# Fitting a nanobody to ADP-ribose pyrophosphatase

A surface that mixes oily side chains, charges and exposed backbone poses a chemical problem: a binder must cover the nonpolar parts without stranding polar groups away from water. This site on ADP-ribose pyrophosphatase from Sulfolobaceae is such a surface.

Target sequence: MSRPLVAVGGVVFRGEKVLLVRRKHPPNQDRWAIPGGKVEFGETLRDALRREMKEETNLDVEPRVLMAVVEVLAEGYHYVILDFLCEEIGGSLTPSSDAKEAKFLSTEEWRSLDLSPTTREMLERFFRGEKIPLFLTEISK

Starting nanobody (VHH): QLQLVESGGGLVQAGGSMRLSCAASRNIYPYTAGWHRQAPGKQRELVAKILFDITNYADSVKGRFTISRDNTKNTVYLQMNSLKVEDTAVYYCAARFIGDSSSYWGQGTQVTVSS

A model of the two together, with the target as the first chain:
């Protein structure tokens, strides 16, 4: 019996630019999304996020604030994703083998890209001034 | 880029109240927004700041000043109660995007508290 998976994502800003990665795997393959990954057995949310951000982007981050809770029921996947607003505390941006690209993108830039639906909704609502945490759901076949 | 315009300053009697406003040219919810002040001959000091709903105050104003904002108007407020002569200063609005190293600043508004 398949179970929902828990994942974490790290929202990192440099100025008004947000860190996004081009996804290598489904769901939302080839779309831009918040970097992150699955929580492993025995990890806290913050430990998983520090690990995933280092692995995927080579950045050292400190999770600060829960920004969104995201449900993804798409392409046969079921994730509950906890996206944290993070402080960048070290490292040097280098995309890993698990991401095709990693970039800090301005609002103009990411609006022109093919973002995962929940990443687009999260960013639009956040910049519109909606209070965090946001609750977001993607349901697709 | 982001522009900040203060208003609401002026002359007030000690013990009185005054509200400062800082109108931003766009939504400042993702900014650490705040008020600084500079009295003659002194260095500029933080008075109050707000990020999301988290507020911080200088000890000298705690309990007397309240920072707030209205995201629908892109405006940050400083409500100043029980004003003292030592609160006399130019008050500056500042905003720094979350994670950024530099801030945008308003032009300042004079607050003068007379005894």
């Amino acid at each position: 019996m398949s179970r929902p998976l828990v994942a974490v994502g790290g929202v990192v800003f440099r100025g008004e630019k947000v860190l996004l990665v081009r996804r290598k795997h489904p769901p939302n393959q080839d779309r831009w999304a918040i970097p992150g990954g699955k929580v492993e057995f025995g990890e806290t949310l913050r430990d998983a996020l520090r690990r995933e951000m280092k692995e995927e982007t080579n950045l050292d981050v400190e999770p600060r604030v829960l920004m969104a809770v995201v449900e993804v029921l798409a392409e046969g996947y079921h994730y509950v994703i906890l996206d944290f607003l993070c402080e960048e505390i070290g490292g040097s941006l280098t995309p890993s083998s698990d991401a095709k690209e990693a970039k800090f993108l301005s609002t103009e830039e990411w609006r022109s890209l093919d973002l995962s639906p929940t990443t687009r909704e999260m960013l639009e609502r956040f910049f519109r001034g909606e209070k965090i945490p946001l609750f977001l759901t993607e349901i697709s076949k | 880029q982001l522009q900040l315009v203060e208003s609401g300053g002026g002359l007030v009697q000690a013990g009185g109240s005054m509200r400062l406003s800082c109108a931003a040219s766009r939504n400042i919810y993702p900014y650490t927004a705040g008020w600084h002040r500079q009295a003659p001959g002194k260095q500029r000091e933080l008075v109050a700041k707000i990020l999301f709903d988290i507020t911080n105050y200088a000890d000298s104003v705690k309990g007397r000043f309240t920072i707030s904002r209205d995201n629908t108007k892109n405006t940050v407020y400083l409500q100043m109660n029980s004003l003292k002569v030592e609160d006399t200063a130019v008050y500056y609005c500042a905003a720094r995007f979350i994670g950024d190293s530099s801030s945008y600043w308003g032009q300042g508004t004079q607050v003068t508290v007379s005894s």

Numbering runs sequentially along each chain and follows no antibody scheme. Initially, the binder's CDR1 loop lies along target residues F126 to I132 and reaches E16. CDR2 meets target L85, F126, K131 and I132, while CDR3 covers the area around target F13 and G15.

All structures and outcomes here are computed, and no binding has been measured. Each mutant is built on and compared with the reference, the best design so far.

## 1. P30N, F97I and S101T

Computed for P30N, F97I and S101T: weaker binding to the target. In the reference, binder P30 rests on target F126, and binder F97 lies against target F13, G15, E16 and F127. Binder S101 has no steady partner. The mutant cannot be placed reliably, so its contacts are unknown, and the starting design stays.

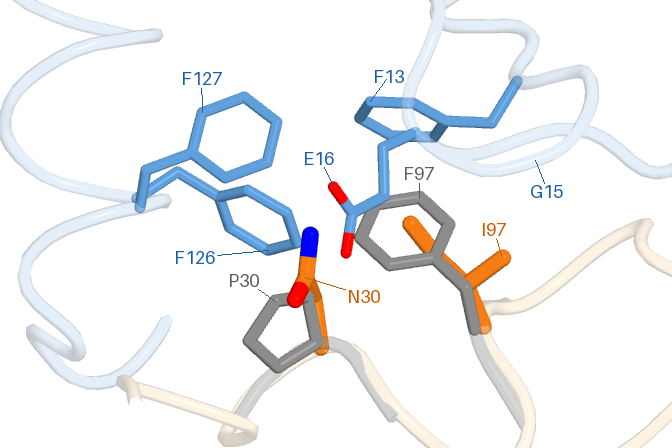
F97I and P30N laid onto the reference pose, with old side chains gray, new ones orange and target F13, G15, E16, F126 and F127 blue. The close-ups each come from a single predicted structure, whose polar contacts are dashed; the description keeps to bonds found in a majority of the models.

## 2. P30N and F97I

Predicted binding strength for the P30N, F97I mutant seems lower than for the reference. Again no dependable pose emerges, so this pair is unfavorable even without S101T. Replacing two rings that pack against the target may loosen the starting interface, but neither swap is tested alone.

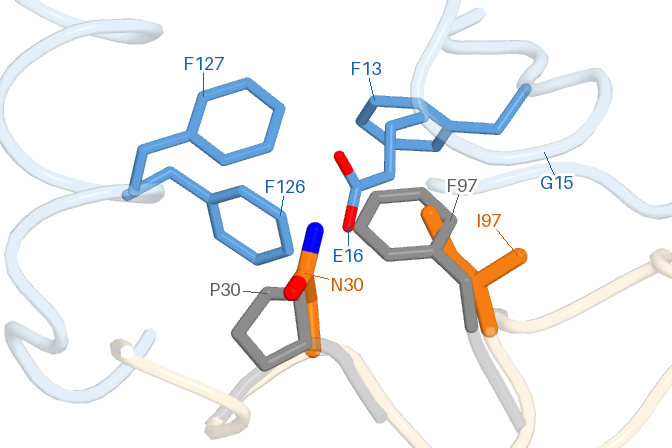
F97I and P30N overlaid on the reference pose beside target F13, G15, E16, F126 and F127.

## 3. P30L, L51S and D100V

Introduced into the binder, P30L, L51S and D100V give a predicted affinity that is compromised. Binder P30 and D100 originally touch target F126 and G15, respectively, while binder L51 has no lasting target contact. The mutant's placement is uncertain, so contacts cannot explain the decline. The swaps are dropped.

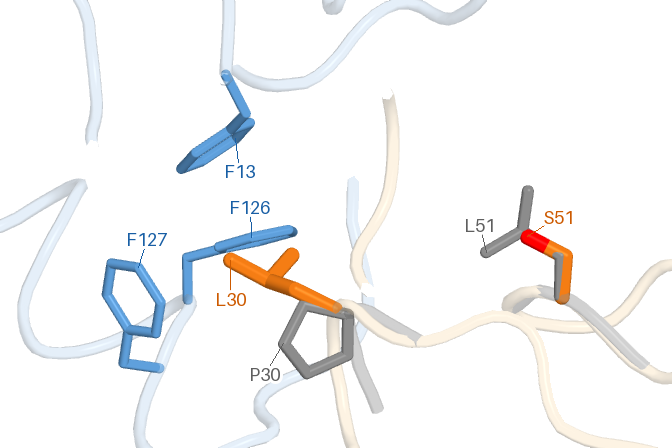
P30L and L51S overlaid on the reference pose with target F13, F126 and F127.

## 4. P30N, D100A and S101T

Computed for P30N, D100A and S101T: much tighter binding. Binder N30 still packs against target F126 and adds a hydrogen bond to its backbone, something proline cannot donate. Binder A100 only grazes target G15, and binder T101 has no steady partner.

Elsewhere, binder F97 and I98 reach target F126, and binder G99 bonds backbone to backbone with target G15, although binder R26, N27 and Y31 lose polar links. The new amide and the removal of an acid near target E16 may both help. This mutant becomes the reference.

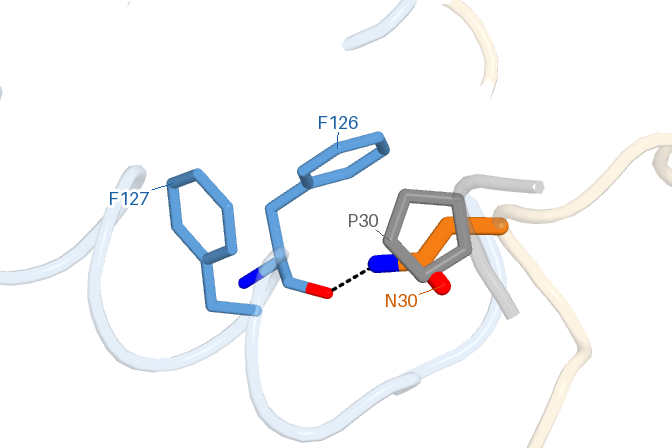
P30N beside target F126 and F127.

## 5. Y29L, Y31N and F52A

Modelled binding strength for the Y29L, Y31N, F52A mutant seems far lower than for the reference. Before the swaps, binder Y29 lies along target G129 to K131 and bonds to the I132 backbone, while binder F52 covers target V65, L85, F126 and I132. Binder Y31 has no stable contact. Lost aromatic packing is a plausible cause, though there is no trustworthy new pose to check.

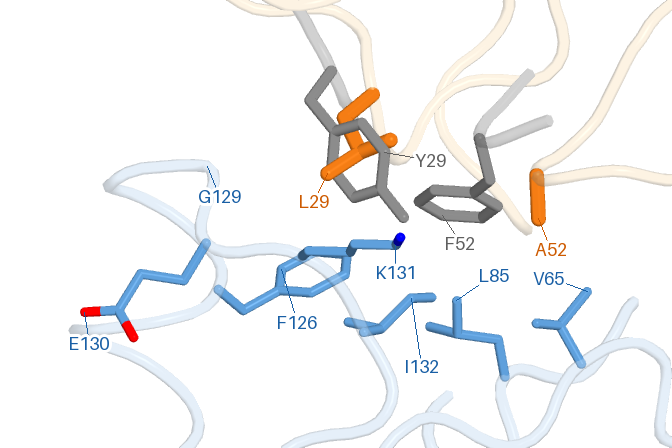
Y29L and F52A with target V65, L85, F126 and G129 to I132.

## 6. N30Q, T32A and A100D

N30Q, T32A and A100D give an affinity that is expected to be compromised. Binder Q30 still touches target F126 but loses the backbone hydrogen bond, and binder F97 slips off that same residue. Binder position 32 remains out of contact, and position 100 still skims target G15. Glutamine's extra carbon may misplace the amide, though the restored acid could also contribute.

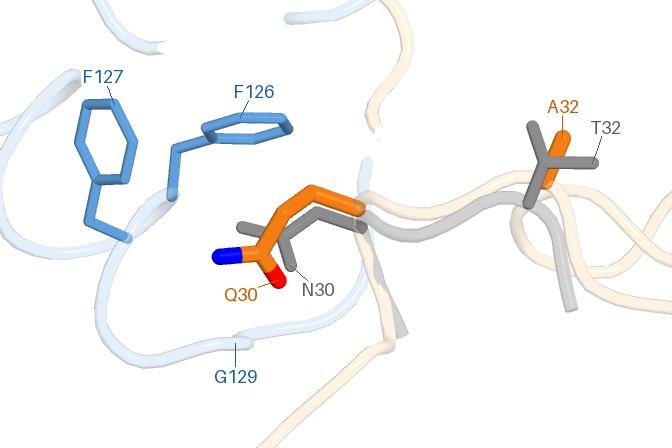
N30Q and T32A near target F126, F127 and G129.

## 7. N30E, I54R and S103T

Computed for N30E, I54R and S103T: much weaker binding. In the reference, binder I54 only brushes target V65 and binder S103 has no steady partner, whereas binder N30 bonds to the target F126 backbone. Glutamate's charged side chain cannot donate a hydrogen bond, which suggests a cause, but the mutant has no reliable pose to confirm it.

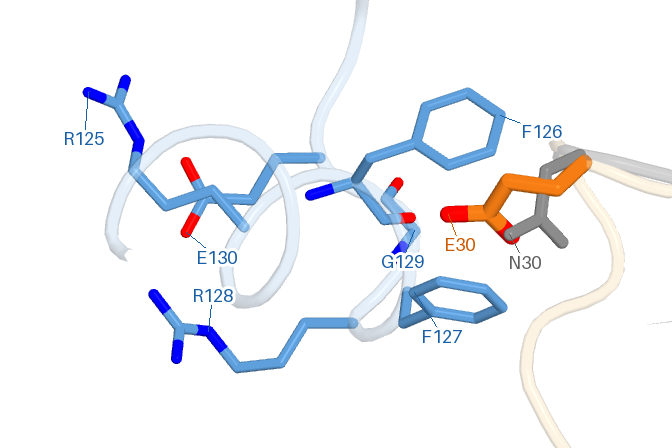
N30E overlaid on the reference pose beside target R125 to E130.

## 8. F97W and I98F

Predicted binding strength for the F97W, I98F mutant seems far lower than for the reference. Binder F97 and I98 together cover the hydrophobic patch of target F13, L85, F126 and F127. Both swaps add bulk, and no convincing placement results. The larger rings may crowd this patch despite their suitable chemistry.

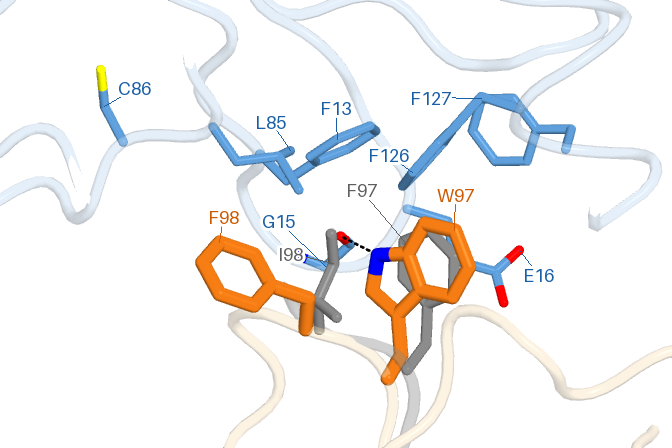
F97W and I98F among target F13, E16, L85, F126 and F127.

## 9. Y29E, I54R and F97I

Introduced into the binder, Y29E, I54R and F97I give a modelled affinity that is improved. Binder I97 keeps most of the old ring's partners, namely target F13, E16, F126 and F127. Binder E29 gives up the tyrosine's contacts and merely grazes target G129, and binder R54 has no steady contact.

The pose shifts. Target E16 gains a backbone hydrogen bond from binder L2 and a salt bridge with binder R26. Binder N27 meets target R128, while binder F52 leaves target V65, L85 and F126. Better pairing of the target's acid may outweigh the lost packing. All three swaps carry forward, including F97I from the unfavorable mutants 1 and 2, so a swap's value seems to depend on its company.

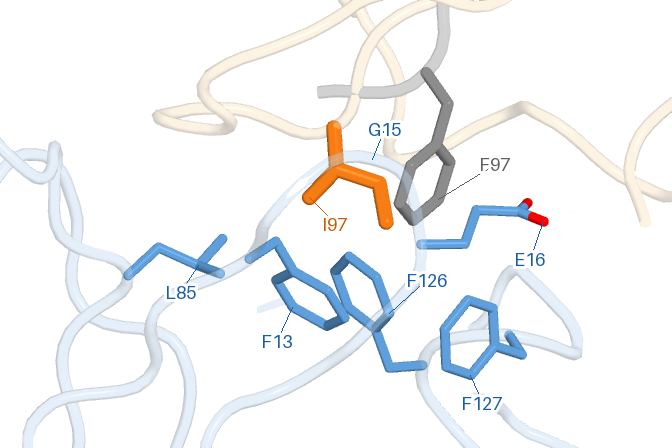
F97I with target F13, G15, E16, L85, F126 and F127.

## 10. N30S, I98W and Y104N

Computed for N30S, I98W and Y104N: much weaker binding. In the shifted reference, binder N30 bonds to the backbone of target F126 and E130, while binder Y104 covers target G15 and E16 and bonds to the latter's backbone. Their shorter replacements make only glancing contact, probably for lack of reach. At binder position 98, tryptophan keeps target V65 but trades L85 for R64.

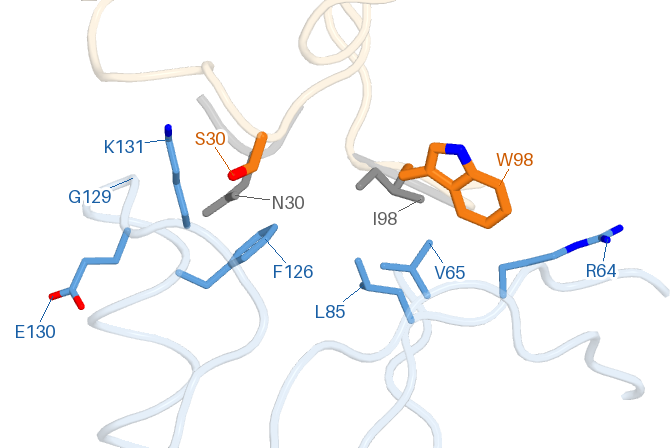
N30S and I98W with target R64, V65, L85, F126 and E130.

## 11. N27T, G99D and Y104R

Binding strength for the N27T, G99D, Y104R mutant is predicted to be lower than for the reference. Binder T27 preserves the contact with target R128, and binder D99 presses against target R64 and E87, where glycine made little contact. However, binder R104 hardly reaches target E16, and binder I98 loses target V65. Losing the tyrosine's packing and hydrogen bond may cost more than aspartate adds.

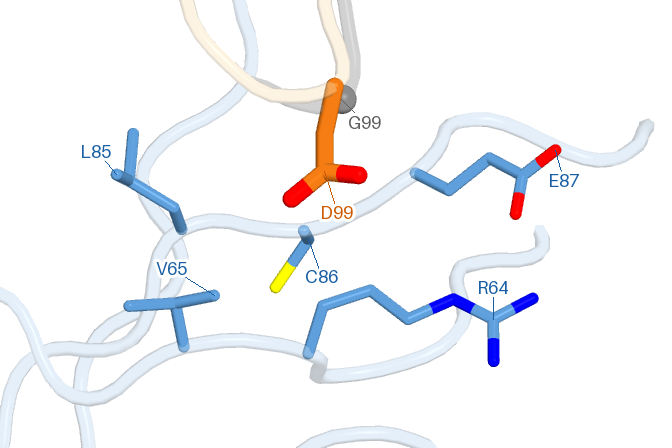
G99D beside target R64, V65, L85, C86 and E87.

## 12. N30Q, G99A and T101A

N30Q, G99A and T101A give a computed affinity that is severely compromised. Binder Q30 bonds to the target backbone at G129 and E130, but no longer at F126. Binder A99 gains packing with target R64 and C86, while binder A101 loses threonine's backbone bond to target F13 and its contact with E88. Binder F52 and I98 also shed packing, so these modest swaps may disturb the fit of several loops.

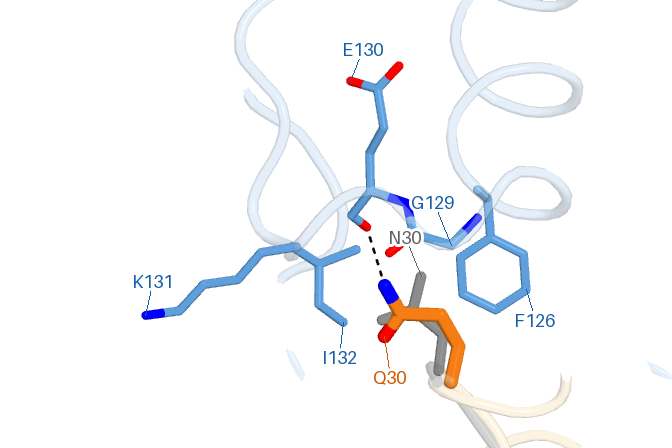
N30Q with target F126 and G129 to I132.

## 13. F52W and I98V

Computed for F52W and I98V: tighter binding to the target. Binder W52 rests on target I132, as phenylalanine did. Binder V98 only brushes target R64, V65 and L85, whereas isoleucine packed against the last two. These contacts do not explain the gain, and neither swap can be credited alone. Both enter the reference.

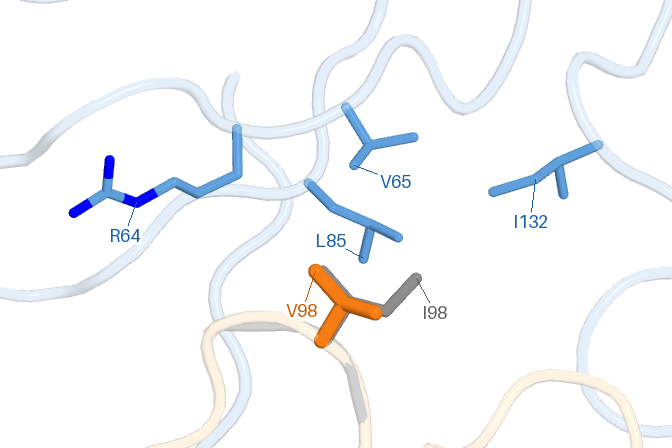
I98V with target R64, V65, L85 and I132.

## 14. N30T and Y31W

Modelled binding strength for the N30T, Y31W mutant seems far lower than for the reference. There, binder Y31 now bonds to target E16 and leans on F127, while binder N30 holds the target F126 and E130 backbone. The mutant docks differently, with binder T30 on target V65 and I132 and binder W31 lacking a steady partner. The original pair probably helps set the loop's position.

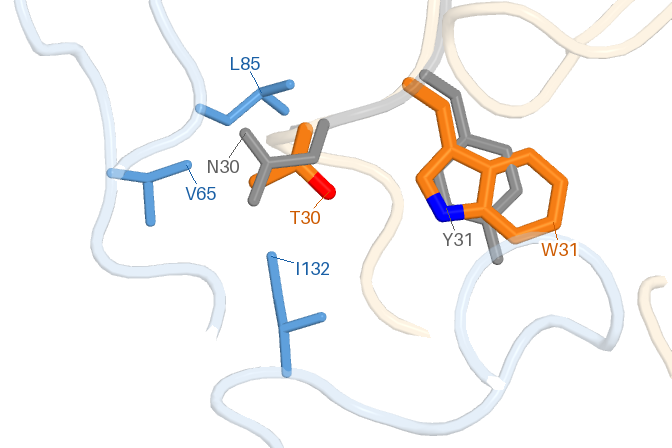
N30T and Y31W near target V65, L85 and I132, with the old binder laid onto the new pose.

## 15. E29H, Y31R and A100Y

Introduced into the binder, E29H, Y31R and A100Y give a predicted affinity that is greatly compromised. The pose changes: binder position 29 leaves target G129 to graze V65, and binder R31 loses the tyrosine's hold on target E16 and F127. Binder position 100 moves from target F13 to pack and hydrogen-bond with F126 and F127. These new contacts apparently cannot make up for the lost arrangement.

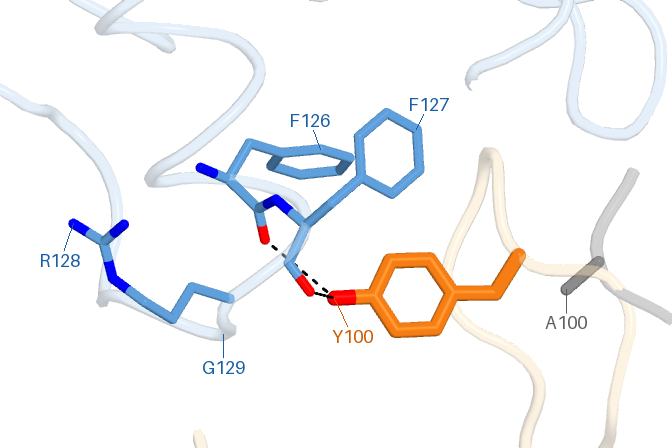
A100Y beside target F126 to G129, with the old binder laid onto the new pose.

## 16. Y31S, T101Q and Y104E

Computed for Y31S, T101Q and Y104E: much weaker binding. Both binder tyrosines engage target E16 in the reference, and in the altered pose neither replacement has a steady contact. Binder Q101 touches target E16 instead of bonding to the F13 backbone. Removing both rings and adding an acid near the target's glutamate may each contribute. The reference stands.

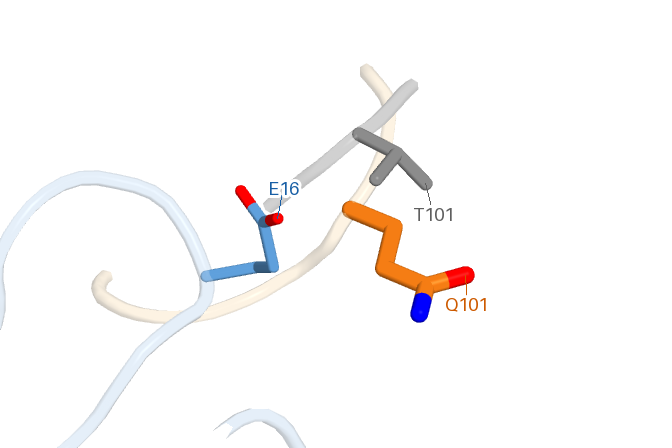
T101Q beside target E16, with the old binder laid onto the new pose.

## What this target wants from a binder

Mutant 13 is the best design overall, with predicted binding far stronger than the start and a confidently modelled interface. It carries Y29E, P30N, F52W, I54R, F97I, I98V, D100A and S101T.

Final sequence: QLQLVESGGGLVQAGGSMRLSCAASRNIENYTAGWHRQAPGKQRELVAKILWDRTNYADSVKGRFTISRDNTKNTVYLQMNSLKVEDTAVYYCAARIVGATSSYWGQGTQVTVSS

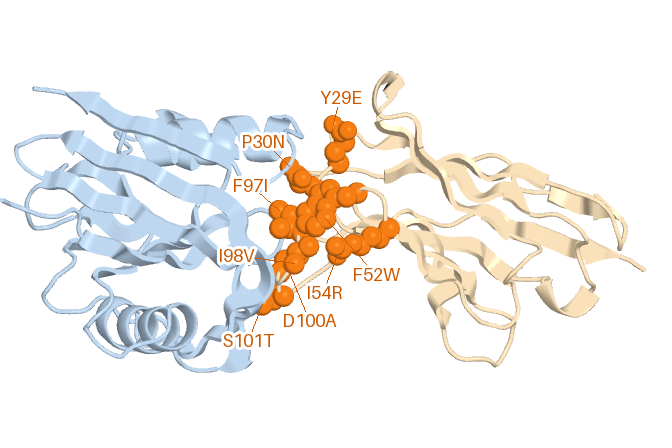
The final complex, with the target pale blue, the binder pale orange and side chains that differ from the start as orange spheres.

The predictions favor hydrogen bonds to the target's exposed backbone. Asparagine at binder position 30 reaches target F126 and E130, while binder N27, T101 and S102 bond to target R128, F13 and G15, respectively. They also favor surrounding target E16 with a positive charge from binder R26, the backbone of binder L2, and tyrosines at binder positions 31 and 104 that both pack and hydrogen-bond.

For the nonpolar surface, the favored combination puts binder I97 on target F13, F126 and F127, an aromatic ring at binder position 52 on target I132, and small side chains at binder positions 98 and 100.

The predictions disfavor mutants that replace binder N30, Y31 or Y104, or put a large ring at position 98. Because the swaps come in groups, these preferences are inferences, most dependable in the context of this sequence and pose.